# A minibinder for a SIR2-like protein

The target is a SIR2-like domain-containing protein from Frateuria aurantia.

Target sequence: MALGKAEMDQWFSFLGYGAIDAAVWFVGIEPGGDPSQRGTDQTLSLKPVGDDQVRWDPCPEPVPASQRLSLAWRRPLEIMAKLNGAPAGADLRVNWDQRWSHVMAANMAPLPRIRETDRHMGLDRQAYRDQVRTQRGPLFARLFNDRQALPQLRVMVFHGLGAWRHYQFGHQFSVEPEASWPSIPGAPAFKTVCDMGRRRVIVGPSLTRASRVSCDALTEQLRVWSRQDDDWRTTI

Starting binder: IEELLKYLEELLKEAGDSGPEFQQEFENLELMYKNLKEDGASEEFYRQLEKKLKYFRKRLIEFIKEEKRRRRRRR

Structure prediction before any mutation:
């Protein structure tokens, strides 16, 4: 089933779920679900920054407690819960709204999985890749840099290195070659792409495939930074 | 860095009809500069920004050259 232009525009306004003002954004590859099934994901929205260059729908209702918890959401919630003092194995459904107040789970690409064989959906695969590169990459760079729009933001974690490369997000954040990006201690697959003193960008593998050891190392790096900047909102 | 930003702003006017992506990137770089000043950042961070500005300049100049080639029409 092909997506119409209006549906494409709606999906390209889609950021993800959680708290826009979270100190840590986890930017995955793409939302789950079938793109032919409108409304399977809630749309978060931002007010335009400056003139009408970016149009976002109002923020939808919070993620409901009944929502199935995929690993793409479970891992960010676990990381931030642990950062905020929860014991290992804590039930994420307890204090559900509070846990989501610490997490923004966004996506690099706005549509659920686009495969090369998905021609029946009417997508020009190359045009879609170019649109993600030219619209979503600069959008995340703007959100990373615009302190008036996101005053509490401290770290963006892009988890999906293949998608990061595919959509060519790297030049938005660094002019240095990828091989020169320092690894996070204990999680060599996670790299610090950009460190501007108070805000950082990390790229690494999908959190759905990351080991517990790697996720714990990422949690510790976030904790180190949170202690350097006493004004982190999410550290309770 | 301020002189380079002024130069790039003028160069963007030359490309403005054809380069909306570059305008977005320039605005992001201006925000980076503003943030560094507000933070009282060390010289190392300004050096990183200057590298980004020079890379942006290179890409913008190449874009303008390619657009001029496309706009030339000779029979």
């Amino acid at each position: 089933m092909a997506l119409g232009k209006a549906e494409m525009d709606q999906w390209f306004s889609f950021l993800g779920y959680g708290a826009i003002d979270a100190a840590v954004w986890f930017v995955g590859i793409e939302p789950g679900g079938d793109p032919s099934q409108r409304g399977t994901d809630q749309t978060l929205s931002l007010k335009p920054v400056g003139d009408d260059q970016v149009r976002w729908d109002p923020c939808p209702e919070p993620v409901p407690a009944s929502q199935r918890l995929s690993l793409a959401w479970r891992r960010p919630l676990e990381i931030m819960a642990k950062l905020n003092g929860a014991p290992a194995g804590a039930d994420l459904r307890v204090n559900w709204d509070q846990r989501w107040s610490h997490v923004m789970a966004a996506n690099m690409a706005p549509l659920p999985r686009i495969r090369e064989t998905d021609r029946h959906m009417g997508l020009d695969r190359q045009a879609y890749r170019d649109q993600v590169r030219t619209q979503r990459g600069p959008l995340f760079a703007r959100l990373f840099n615009d302190r008036q729009a996101l005053p509490q933001l401290r770290v963006m974690v892009f988890h999906g290195l293949g998608a990061w490369r595919h959509y060519q997000f790297g030049h938005q954040f660094s002019v240095e070659p990828e091989a020169s990006w320092p690894s996070i201690p204990g999680a060599p697959a996670f790299k610090t792409v950009c460190d501007m003193g108070r805000r950082r960008v990390i790229v690494g593998p999908s959190l759905t495939r990351a080991s517990r050891v790697s996720c714990d190392a990422l949690t510790e790096q976030l904790r180190v930074w949170s202690r350097q900047d006493d004004d982190w909102r999410t550290t309770i | 860095i301020e002189e380079l930003l002024k130069y790039l702003e003028e160069l963007l006017k030359e490309a403005g009809d054809s380069g909306p992506e570059f305008q977005q990137e320039f605005e992001n770089l201006e925000l980076m500069y503003k943030n560094l000043k507000e933070d009282g950042a060390s010289e190392e961070f300004y050096r990183q920004l200057e590298k980004k500005l020079k890379y942006f300049r290179k890409r913008l100049i190449e874009f303008i050259k390619e657009e001029k080639r496309r706009r030339r029409r000779r029979r």

Every structure and outcome here is computed, and none comes from measurement.

## Across the binder's three helices

Q: The binder's Lys34 grazes target Gln148, while its Lys52 hydrogen-bonds to the backbone of target Phe173 and rests against Val175. Are Lys34 to Ala and Lys52 to Gln together likely to strengthen binding?

A: Yes, likely, and the pair enters the working design. Ala34 makes no lasting contact, Gln52 stays against Val175, and binder Met32 and Tyr55 gain packing on target Met196 and His171. That packing may help, but neither mutation can be credited alone.

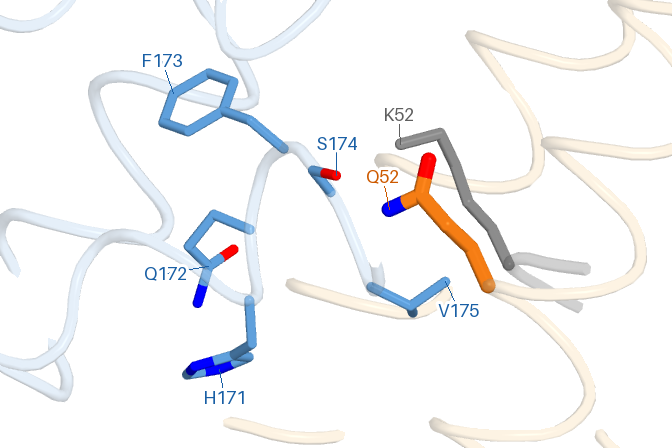
Lys52 to Gln beside target His171 through Val175, with the old side chain gray, the new one orange and the target's residues blue. Here and below, any dashes link polar atoms that lie close in one sampled model; a bond that most other predictions lack is treated as absent in the text.

Q: Binder Lys6, in the first helix, has no steady target contact. Is Lys6 to Ala a predicted improvement?

A: No, it's on par, and the working design stands. Alanine also stays clear of the target.

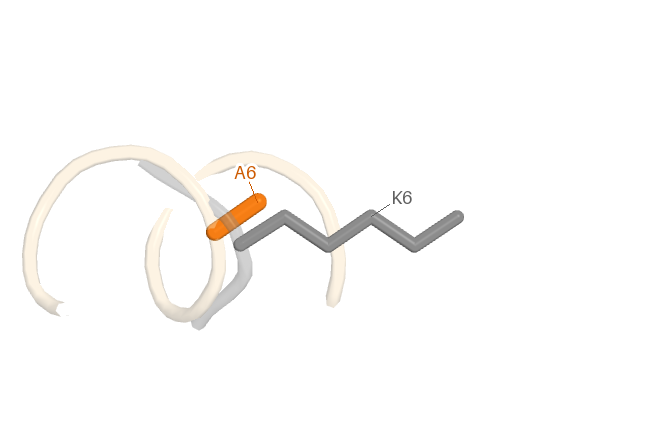
Lys6 to Ala, with no target residue near enough to draw.

## The second helix and target Arg142 to Arg147

Q: Binder Leu31 lies against target Asn145 and Asp146. Does Leu31 to Ile leave predicted affinity intact?

A: No, it drops, so leucine stays. Isoleucine touches target Arg142 and Asn145 but loses Asp146, perhaps because it branches closer to the backbone.

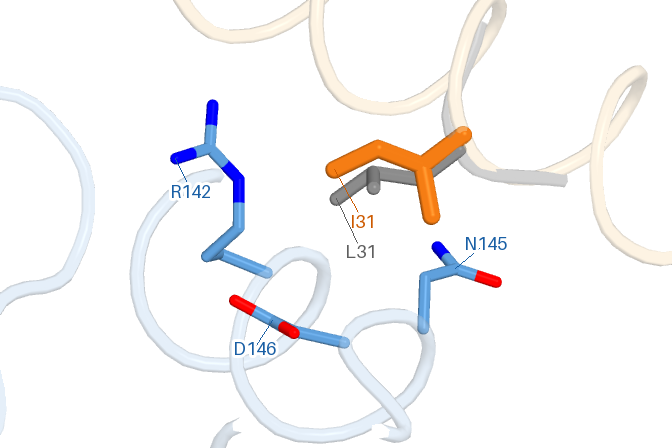
Leu31 to Ile beside target Arg142, Asn145 and Asp146.

Q: Binder Leu36 packs against target Met196. Imagine changing only Leu36 to Asp: how would affinity compare?

A: It is predicted to be lower, and the mutation is dropped. Aspartate forms a salt bridge with target Arg147, and the binder shifts. The new charge pair apparently cannot replace the hydrophobic contact.

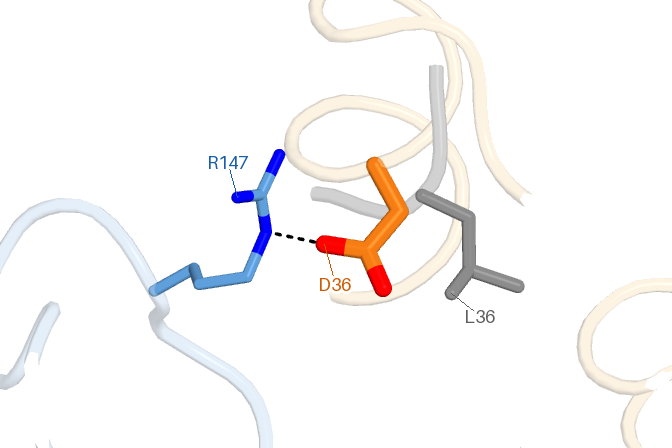
Leu36 to Asp near target Arg147, with the old binder laid onto the new pose.

Q: Binder Glu38 forms a salt bridge with target Arg147. True or false: Glu38 to Thr leaves binding about equal?

A: True, as modelled, and Glu38 remains. Threonine loses the bridge, which may matter little because binder Asp39 also pairs with Arg147.

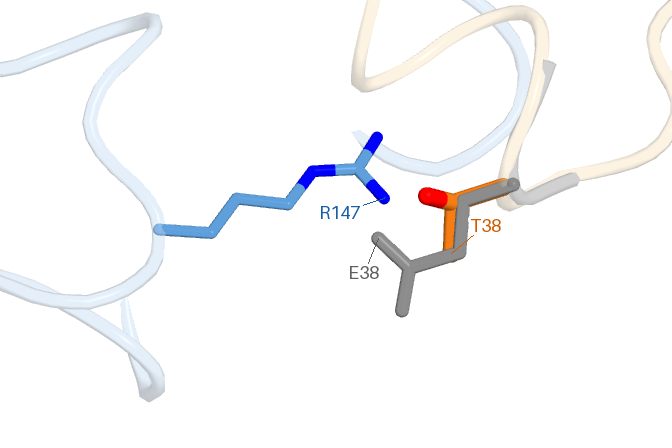
Glu38 to Thr near target Arg147.

## Around target His171 and Asn145

Q: Arg59, in the binder's third helix, lies against target His171. Is Arg59 to Lys likely to strengthen binding?

A: No, it probably weakens it, so arginine stays. Lysine hydrogen-bonds to the His171 backbone, but binder Tyr55 loses its packing there. Arginine's flat tip may suit the histidine better than charge alone does.

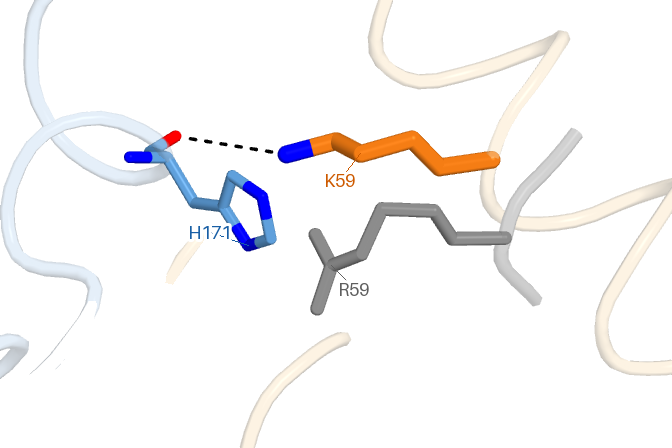
Arg59 to Lys beside target His171.

Q: Binder Asn35 hydrogen-bonds to the backbone of target Asn145 and both bonds to and packs against Arg147. Is Asn35 to Met an improvement?

A: No, it's a large predicted step backward and is discarded. The binder can no longer be placed reliably. Methionine cannot supply an amide's hydrogen bonds, which probably anchor this spot.

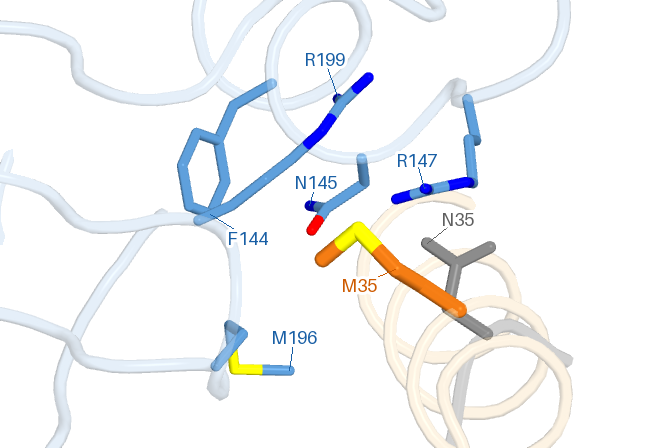
Asn35 to Met among target Phe144, Asn145, Arg147, Met196 and Arg199.

Q: Binder Glu25, in the second helix, hydrogen-bonds to target His171 and Gln172. Does Glu25 to Gln leave affinity unchanged?

A: No, predicted affinity actually increases, and Gln25 joins the working design. It packs against both residues, while binder Leu29 and Gln52 reach target Ser174 and Asp39 reaches Arg198. Removing the charge may let the helix settle more favorably.

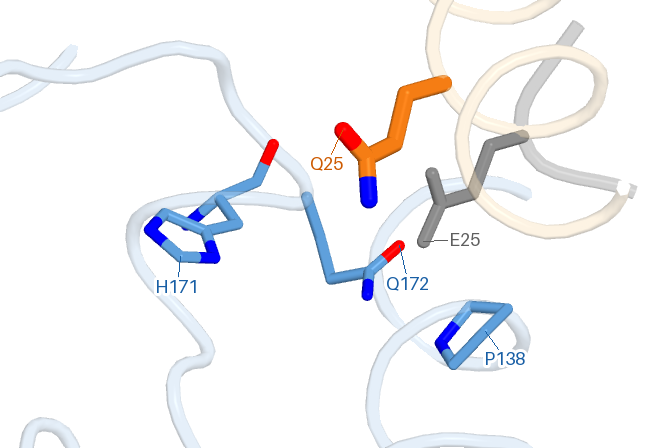
Glu25 to Gln near target Pro138, His171 and Gln172.

## The edges of the interface

Q: Binder Glu27 and Glu38 now only brush target Arg142 and Arg147, respectively. How would a version with Glu27 to Ser and Glu38 to Gly compare?

A: Its predicted affinity is lower, and it is set aside. Neither new residue holds a target contact. Lost attraction to the arginines or a less stable helix could be responsible, but the mutations are not separated.

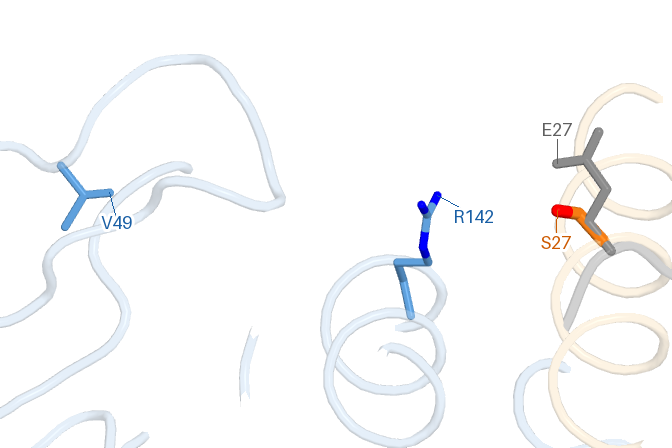
Glu27 to Ser with target Val49 and Arg142.

Q: Binder Glu38 skims target Arg147, and Arg59 rests on target His171. True or false: Glu38 to Tyr with Arg59 to Ile leaves binding about equal?

A: False; the variant is predicted to bind far worse and is dropped. Tyr38 only skims Arg147, Ile59 loses His171, and binder Gln25 and Leu29 lose their packing. This fits a role for Arg59, though tyrosine may share the blame.

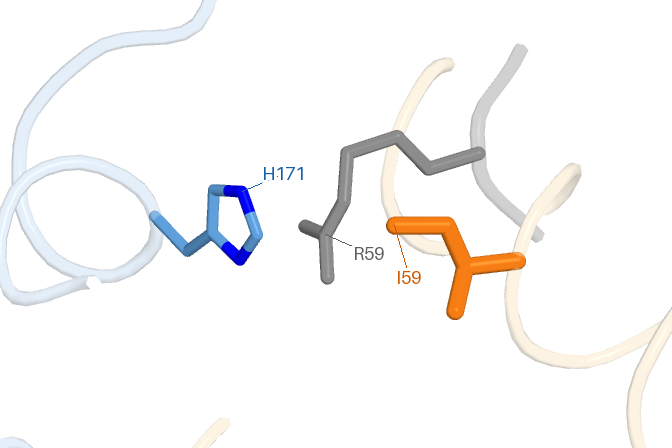
Arg59 to Ile near target His171.

## The center of the interface and the first helix

Q: Binder Met32, in the second helix, packs among target Asn145, Phe173 and Met196. Is Met32 to Arg likely to strengthen binding?

A: Yes, likely, and Arg32 is carried forward. It hydrogen-bonds to Asn145 and the Phe173 backbone while packing against target Cys194 and Met196. Its long stem seems to preserve the packing while its tip satisfies polar groups that methionine could not.

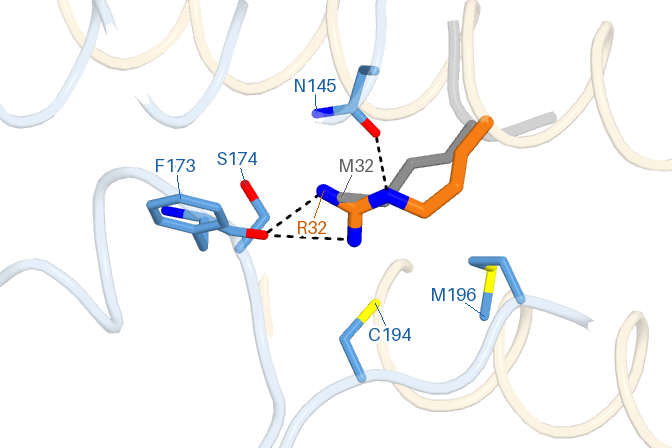
Met32 to Arg among target Asn145, Phe173, Ser174, Cys194 and Met196.

Q: Binder Lys13, in the first helix, makes no lasting target contact. Is Lys13 to Glu a predicted improvement?

A: No, it's on par, and Lys13 stays. Glutamate is equally out of reach, which probably makes the charge reversal harmless.

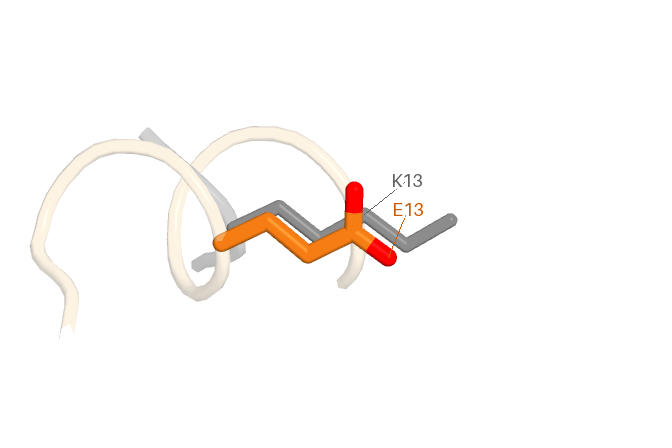
Lys13 to Glu, with no target residue close enough to show.

## The target loop from Ser174 to Glu176

Q: Binder Leu29 rests against target Ser174. Does Leu29 to Ser leave predicted affinity intact?

A: No, it falls sharply, so leucine is retained. Serine loses the contact, and binder Gln25 and Asn28 lose their packing on target His171 and Asn145. Leucine's bulk probably helps seat this stretch of helix.

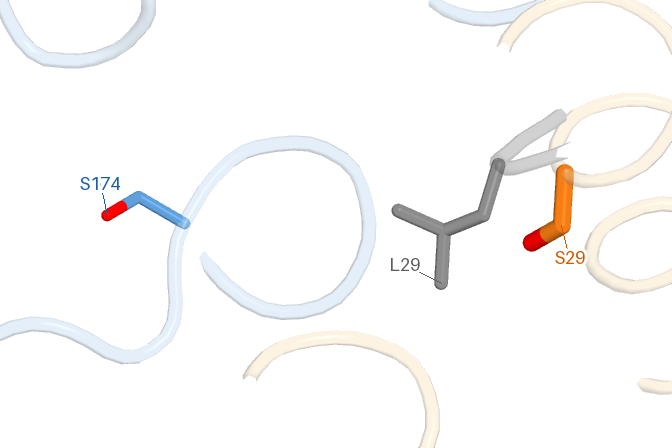
Leu29 to Ser near target Ser174.

Q: Binder Lys51, in the third helix, lies against target Glu176. With only Lys51 to Arg, how would affinity compare?

A: It is expected to be roughly unchanged, and the working design stands. Arginine keeps the packing and adds a salt bridge, but lysine may already supply the useful charge.

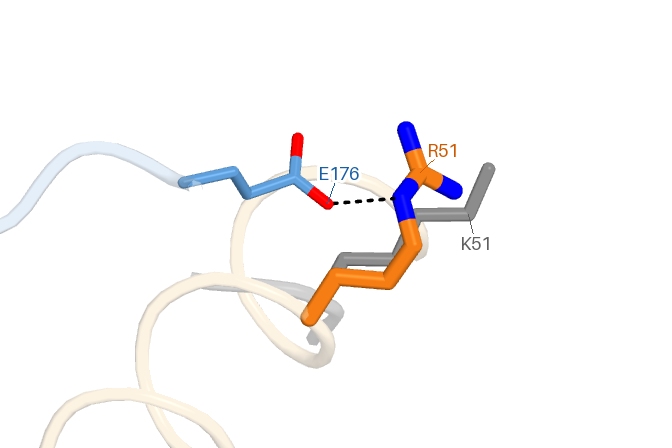
Lys51 to Arg beside target Glu176.

Q: Binder Leu31 touches target Asn145 and Asp146, and Lys51 touches target Glu176. True or false: Leu31 to Met with Lys51 to Arg binds about equally?

A: True, by prediction, and neither is adopted. Arg51 again bridges to Glu176. Methionine reaches target Arg142 while keeping Asn145 and Asp146, which may explain why it is tolerated where isoleucine is not.

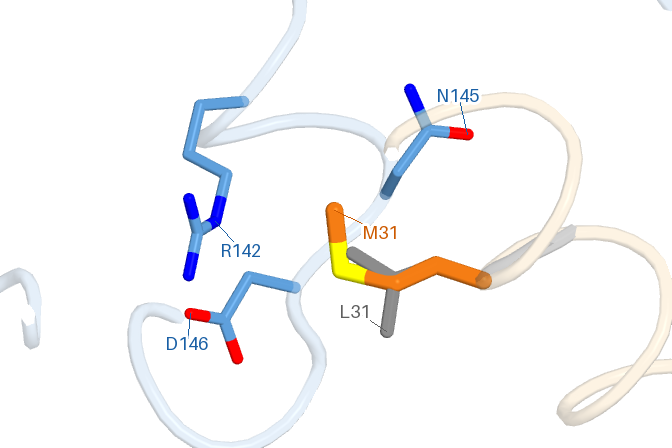
Leu31 to Met beside target Arg142, Asn145 and Asp146.

## The third helix and its surroundings

Q: Binder Phe45 covers target Asp195, Met196 and Gly197. Is Phe45 to Asn likely to strengthen binding?

A: No, it is probably neutral, and Phe45 stays. Asparagine still touches Met196 and hydrogen-bonds to the Asp195 backbone, perhaps offsetting the lost ring.

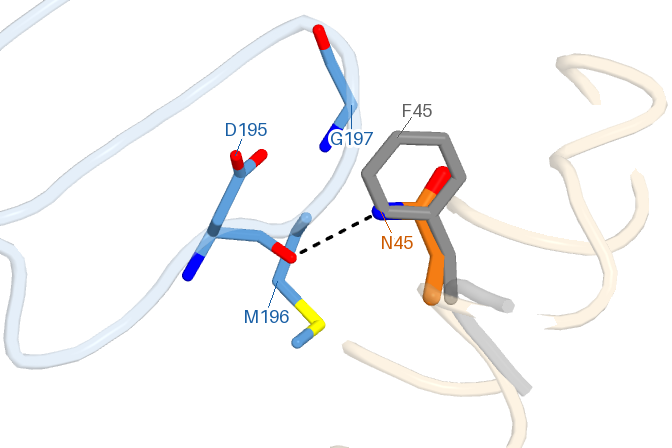
Phe45 to Asn beside target Asp195, Met196 and Gly197.

Q: With binder Phe45 on that same patch and Lys51 on target Glu176, is combining Phe45 to Asn and Lys51 to Arg an improvement?

A: No, it's predicted to be on par and is not kept. The backbone hydrogen bond and the salt bridge both recur, yet seem to add no more together than apart.

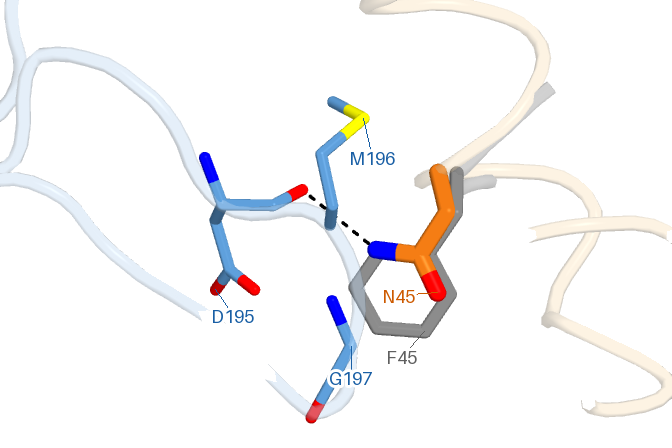
Phe45 to Asn in the double mutant, with target Asp195, Met196 and Gly197.

Q: Binder Glu30, in the second helix, has no steady target partner, while Lys51 lies on target Glu176. Do Glu30 to Lys and Lys51 to Arg leave affinity intact?

A: Yes, predicted affinity holds, and the working design is unchanged. Lys30 finds no partner either, and Arg51 forms its usual bridge without evident benefit.

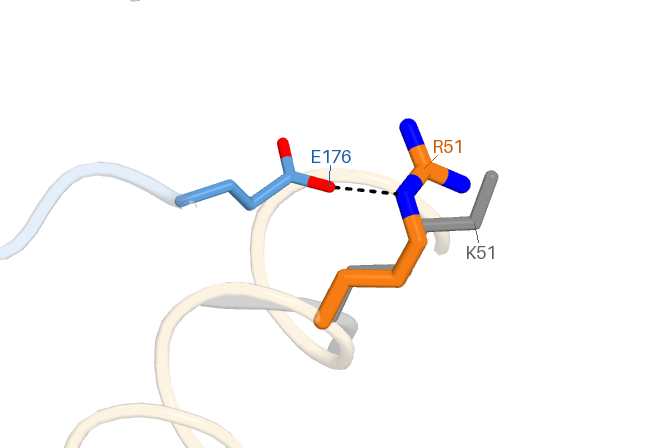
Lys51 to Arg beside target Glu176.

## What the target wants

The best design carries Glu25 to Gln, Met32 to Arg, Lys34 to Ala and Lys52 to Gln, and is predicted to bind far better than the start.

Final binder: IEELLKYLEELLKEAGDSGPEFQQQFENLELRYANLKEDGASEEFYRQLEKQLKYFRKRLIEFIKEEKRRRRRRR

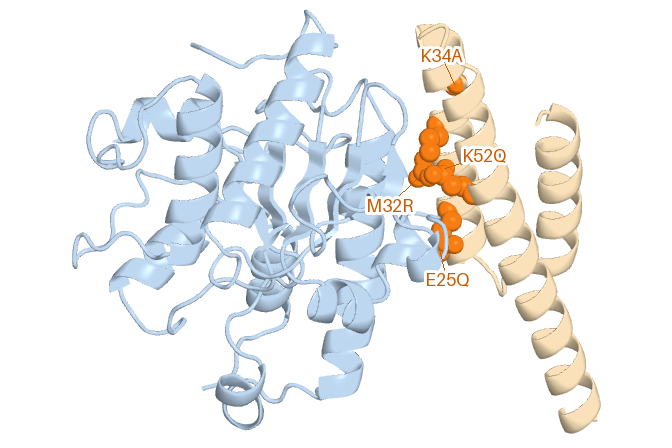
The final complex, with the target pale blue, the binder pale orange and the mutated side chains as orange spheres.

The predictions favor an interface carried mainly by the binder's second helix. It needs a neutral amide at 25 against target His171 and Gln172, an arginine at 32 reaching target Asn145 and Phe173, and an asparagine at 35 bonding to the Asn145 backbone. Around these, they favor leucines at binder positions 29, 31 and 36, against target Ser174, Asp146 and Met196, with methionine tolerated at 31. In the third helix, Arg59 is preferred against target His171.

The predictions argue against serine at binder position 29, isoleucine at 31, methionine at 35, aspartate at 36, lysine at 59, and the paired changes at 27 and 38 or 38 and 59. Binder positions 6, 13, 30, 45 and 51 accept the substitutions tried, and a new salt bridge alone promises no gain.